Biochemist: The target is a bacterial HicB family antitoxin, from a toxin-antitoxin system, and the binder is a nanobody.

Target sequence: MTDIFEKYTYRVTWSEEDEAFVGLCSEFPSLSWLAETSEQTLKGIHYVVKDCVEAMLKNGEEIPIPIIYPITCLIFSARK

Starting design: EVQLVESGGGLVKPGGSLRLSCAASGFAVGDYTMAWFRQAPGKEREFVSKITISGTTYYADSVKGRFTISRDNAKNSLYLQMNSLRAEDTAVYYCARRDITYDGVTWIWGQGTLVTVSS

How does the nanobody sit?

Structural biologist: All structures and binding effects here are computed, not measured. Numbering runs sequentially along each chain, with no antibody scheme. Binder T33, K50, T52, Y58 and R98 gather around an acidic stretch of the target, E17, D18 and E19. Binder I53 rests against target L34. In CDR3, I100 meets target V22 and makes a backbone hydrogen bond to target S32, while binder T101 and Y102 follow the target loop around P29 and S30.

Biochemist: What does Y to L at position 102 do?

Structural biologist: It is computed to be strongly favorable and gives the new working design. Tyrosine touches target C25, S26 and P29 and hydrogen-bonds to S26. Leucine lies against target L24 and P29, keeping the backbone hydrogen bond with P29. Binder T52, I100 and D103 also gain contact with target E19, L34 and P29, respectively. A smaller hydrophobic side chain may let the binder settle more closely.

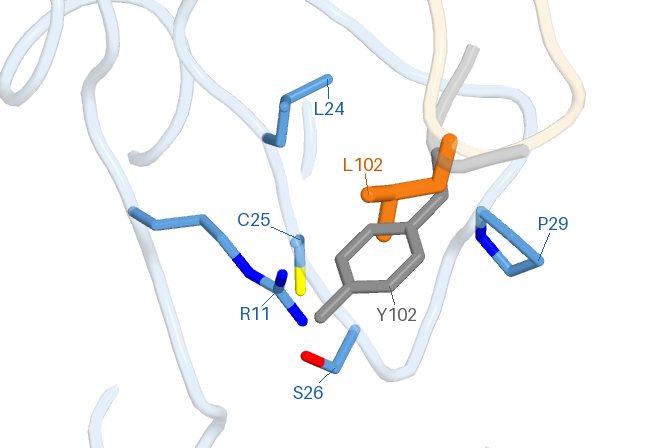
Y to L at position 102 with target R11, L24, C25, S26 and P29, showing the old side chain in gray, the new in orange and the target's residues in blue. These views use one predicted model apiece and draw its polar contacts as dashes; some don't hold up in repeat predictions, and the text doesn't count them.

Biochemist: And R to K at position 98, in CDR3?

Structural biologist: That is expected to hurt badly. Arginine lies along target E17 and D18 and forms a salt bridge with D18. Lysine pairs with both acids but loses the packing against E17, suggesting that shape matters here beyond charge.

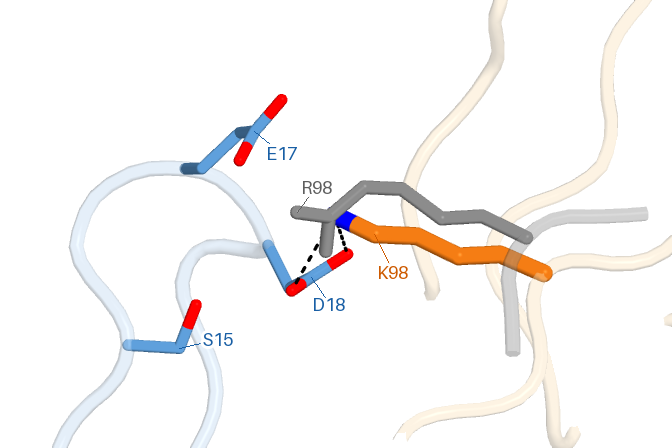
R to K at position 98, with target S15, E17 and D18.

Biochemist: How about I to V at position 53, in CDR2, with R to N at position 98?

Structural biologist: The pair is computed to be very unfavorable, and the binder cannot be placed reliably. Shorter side chains might weaken the contacts of position 53 with target L34 and position 98 with target E17 and D18, but neither edit can be blamed alone.

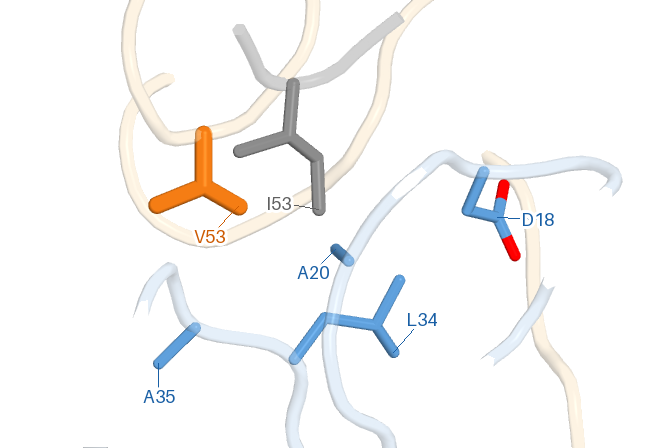
I to V at position 53, with target D18, A20, L34 and A35.

Biochemist: What about Y to I at position 58, also in CDR2?

Structural biologist: It is expected to hurt. Tyrosine leans on target E19 and hydrogen-bonds to it, whereas isoleucine has no polar group and finds no lasting contact. Binder S54 picks up a hydrogen bond to that glutamate, apparently without making up the loss.

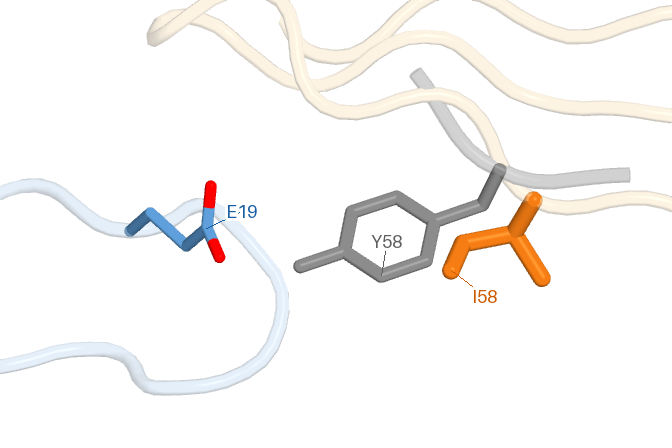
Y to I at position 58, with target E19.

Biochemist: In CDR1, how does T to Y at position 33 fare?

Structural biologist: This design is computed to be unfavorable. Threonine hydrogen-bonds to target D18; tyrosine bonds to target E17 instead and touches both. Binder T52 loses contact with target D18 and E19, so the ring may crowd its neighbor away.

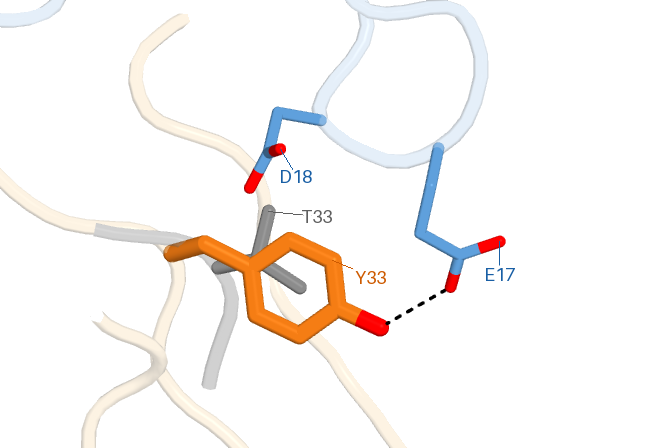
T to Y at position 33, with target E17 and D18.

Biochemist: And I to P at position 100?

Structural biologist: Proline is expected to hurt. It keeps isoleucine's contacts with target V22 and L34 and the backbone bond to target S32, so the local contacts don't explain it. Farther along, binder D103 parts from target P29 and binder L102 reaches target S26, perhaps reflecting a shifted loop.

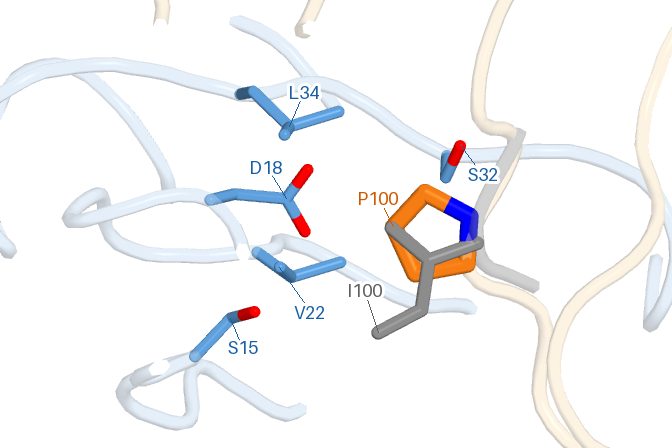
I to P at position 100, with target V22, S32 and L34.

Biochemist: What happens with R to H at position 98?

Structural biologist: It is expected to help, and it joins the working design. Histidine preserves the packing against target E17 and D18, with a hydrogen bond to D18 replacing the salt bridge. Binder I53 gains target A20 and A35, and binder W107 reaches target E17, although binder T52 and I100 slip from target E19 and L34. The compact ring plausibly fits this acidic loop better than arginine or lysine.

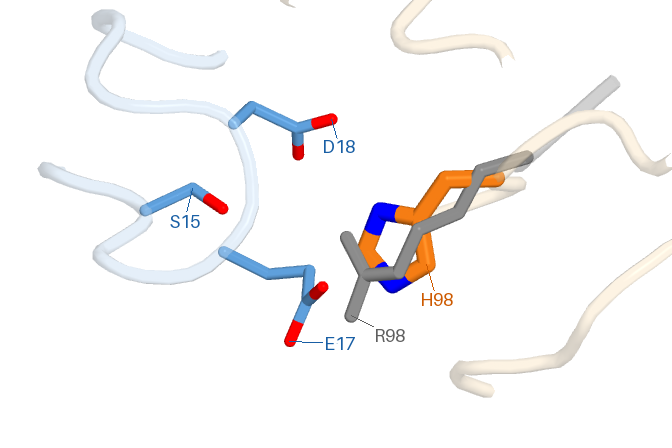
R to H at position 98, with target S15, E17 and D18.

Biochemist: Take T to V at position 52 together with Y to R at position 58.

Structural biologist: These CDR2 edits are computed to be favorable, and both are carried forward. Threonine only grazes the acidic stretch, while valine sits against target D18 and E19. Arginine replaces tyrosine's hydrogen bond and packing with a salt bridge to E19, which binder K50 now pairs with too. The gain could come from packing, charge or both.

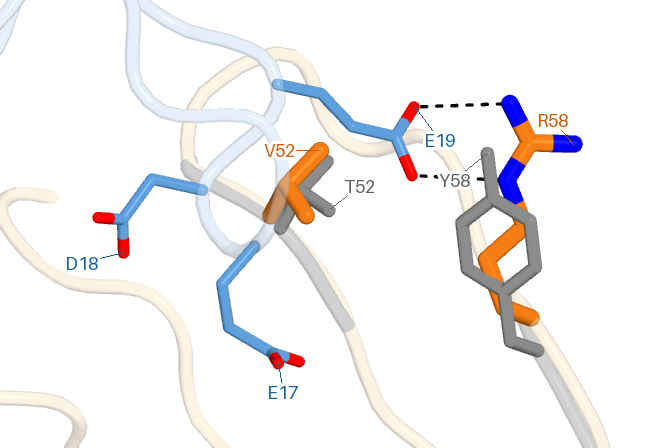
T to V at position 52 and Y to R at position 58, with target E17, D18 and E19.

Biochemist: What of V to Y at position 52 with W to E at position 107, in CDR3?

Structural biologist: Together they are expected to hurt greatly, and no dependable binding arrangement emerges. Tyrosine may be too large for valine's place beside target D18 and E19, and glutamate puts a negative charge where tryptophan touches target E17. Either could be responsible.

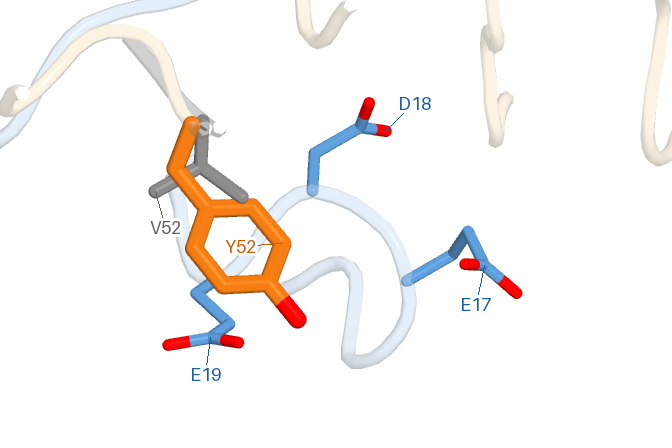
V to Y at position 52, laid onto the earlier design's pose, with target E17, D18 and E19.

Biochemist: What does L to Y at position 102 do in this background?

Structural biologist: Restoring tyrosine is computed to be unfavorable. It retains leucine's contacts, adds target C25 and S26, and hydrogen-bonds to S26. However, binder D103 loses a backbone hydrogen bond with target P29, which may matter more than the added contacts.

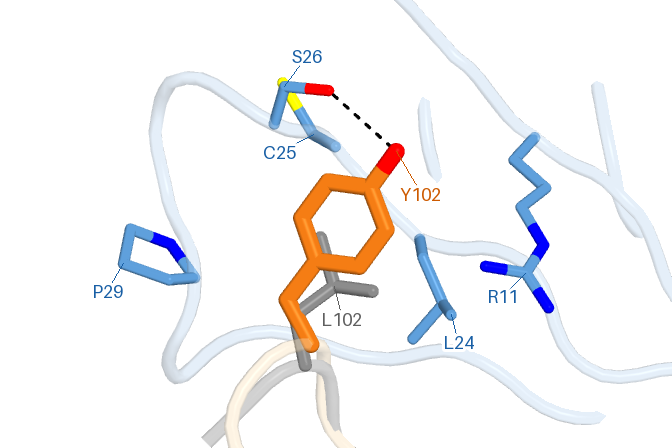
L to Y at position 102, with target L24, C25, S26 and P29.

Biochemist: And D to L at position 31, in CDR1?

Structural biologist: It is computed to be about neutral, so aspartate stays. Both side chains rest against target W33, and the more hydrophobic one finds nothing new.

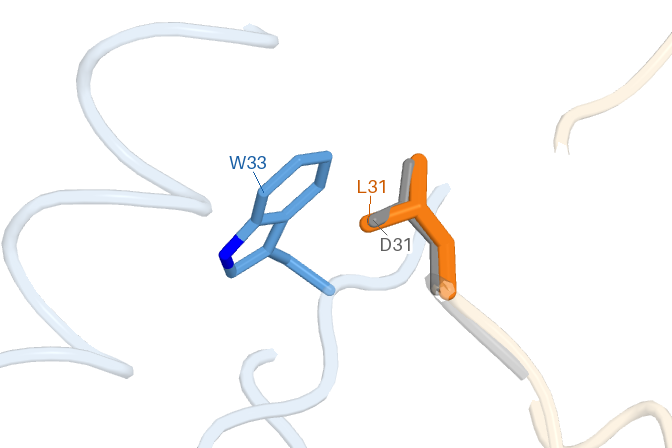
D to L at position 31, with target W33.

Biochemist: How about D to E at position 103, in CDR3?

Structural biologist: Little change is expected, and the working design stands. Glutamate keeps the packing and backbone bond with target P29 and also touches target S30. A backbone bond is available to either residue, which may explain the tolerance.

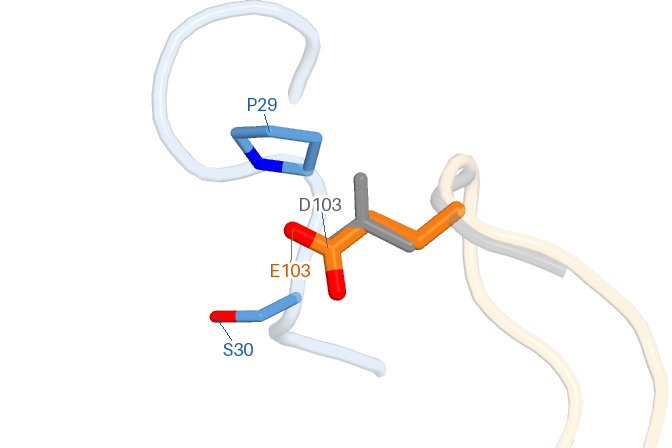
D to E at position 103, with target P29 and S30.

Biochemist: What does I to W at position 53 do?

Structural biologist: It is computed to be highly unfavorable. Isoleucine now nestles among target A20, L34, A35 and E36. Tryptophan keeps the others but loses A20, and its broad, rigid ring is probably a poor fit for this patch.

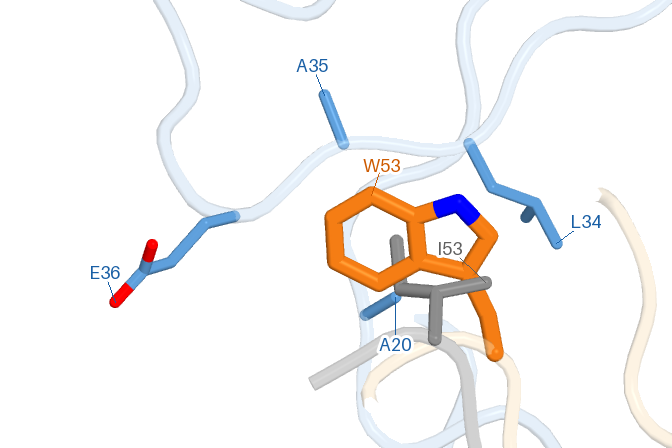
I to W at position 53, with target A20, L34, A35 and E36.

Biochemist: And D to F at position 31?

Structural biologist: That is expected to make no real difference and isn't kept. Like aspartate, phenylalanine touches only target W33, with no evident reward for bringing aromatic rings together.

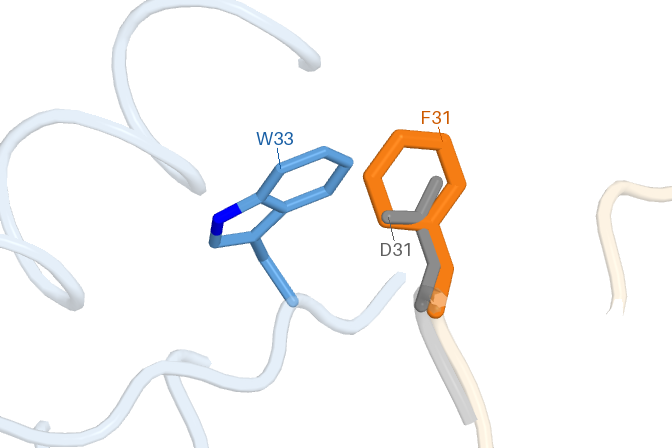
D to F at position 31, with target W33.

Biochemist: What about L to P at position 102?

Structural biologist: This edit is expected to hurt. Proline still touches target L24 and P29, but it has no amide hydrogen, and the backbone bond with P29 disappears. That is the likely cost, even though binder T101 gains a hydrogen bond to the same residue's backbone.

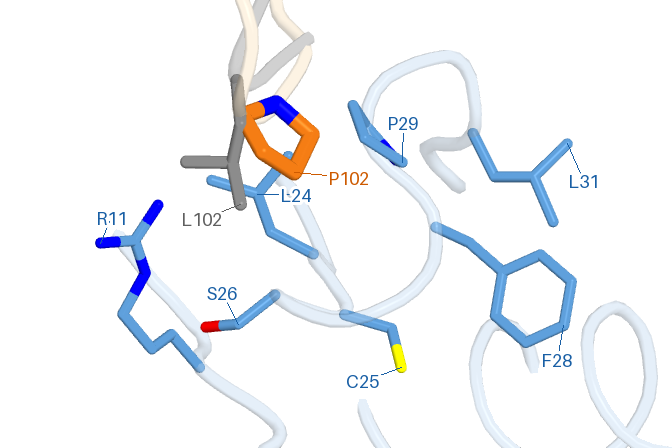
L to P at position 102, with target L24, F28, P29 and L31.

Biochemist: Consider T to K at position 101 with L to H at position 102.

Structural biologist: The combination is computed to be unfavorable. Lysine touches target S30 as threonine does. Histidine keeps the interactions with target P29 and hydrogen-bonds to target R11, but leaves target L24. Losing that hydrophobic contact may matter, though the edits' effects can't be separated.

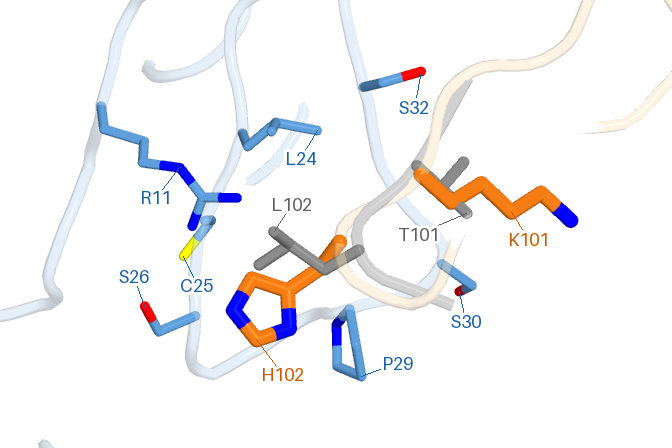
T to K at position 101 and L to H at position 102, with target R11, L24, P29 and S30.

Biochemist: And K to R at position 50 with R to K at position 58?

Structural biologist: This CDR2 swap is expected to hurt severely, leaving the binder's placement uncertain. In the working design, binder K50 hydrogen-bonds to the backbone of target E17 and forms salt bridges with target E17 and E19, while binder R58 pairs with E19. The swap preserves charge, so reach or shape is the likely problem.

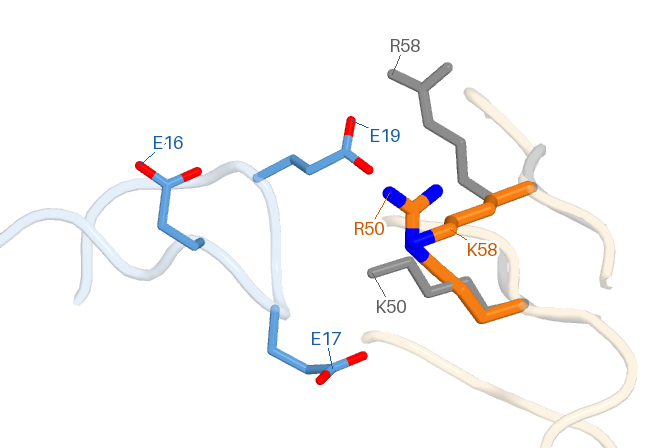
K to R at position 50 and R to K at position 58, laid onto the earlier design's pose, with target E16, E17 and E19.

Biochemist: How does R to A at position 58 with T to N at position 101 fare?

Structural biologist: It is computed to be roughly neutral, and neither edit is kept. Alanine gives up the salt bridge to target E19, as does binder K50, and binder T33 loses its packing against target D18. Asparagine maintains the contact with target S30 and adds a hydrogen bond to its backbone. The effects may cancel, or each may be small.

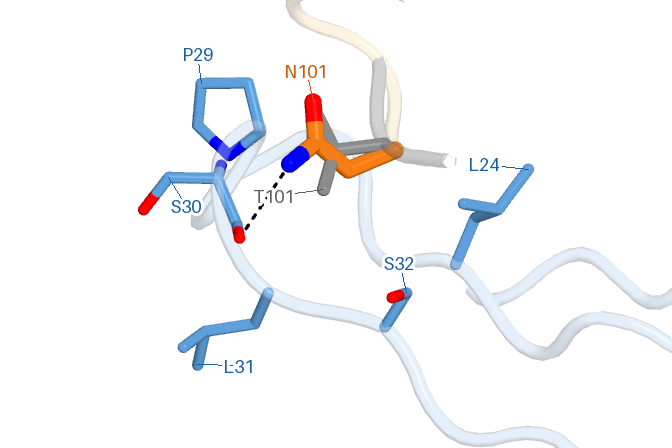
T to N at position 101, with target P29, S30, L31 and S32.

Biochemist: Which design comes out best overall?

Structural biologist: It carries T to V at position 52, Y to R at position 58, R to H at position 98 and Y to L at position 102. It is computed to be far more favorable than the start, with a confidently predicted interface.

Final design: EVQLVESGGGLVKPGGSLRLSCAASGFAVGDYTMAWFRQAPGKEREFVSKIVISGTTRYADSVKGRFTISRDNAKNSLYLQMNSLRAEDTAVYYCARHDITLDGVTWIWGQGTLVTVSS

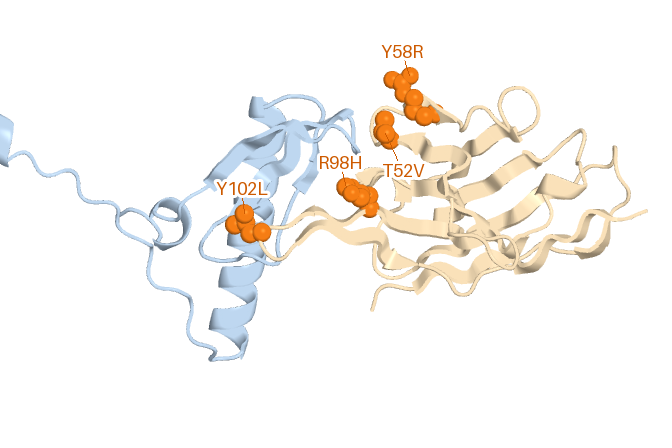
The whole final complex, with the target in pale blue, the binder in pale orange and side chains that differ from the start as orange spheres.

Biochemist: So what does this target want from a binder?

Structural biologist: Around target E17, D18 and E19, the predictions favor hydrogen-bond donors and positive charges of the right shape. On the binder, that means a small hydroxyl side chain at 33, lysine at 50, and histidine at 98 ahead of arginine and especially lysine. Valine at 52 and arginine at 58 are favored as a pair, though alanine at 58 is tolerated alongside asparagine at 101.

Elsewhere they favor medium-sized aliphatic side chains: binder I53 against target A20, L34 and A35, binder I100 against target V22, and binder L102 against target L24 and P29. The CDR3 backbone bonds to target P29 and S32 appear worth preserving. Binder position 31 accepts leucine or phenylalanine, and 103 accepts glutamate, without gain.

The predictions argue against tyrosine at 33 or 102, tryptophan at 53, isoleucine at 58 and proline at 100 or 102. They also caution against treating lysine and arginine as interchangeable beside the acidic stretch, where fit seems to count along with charge.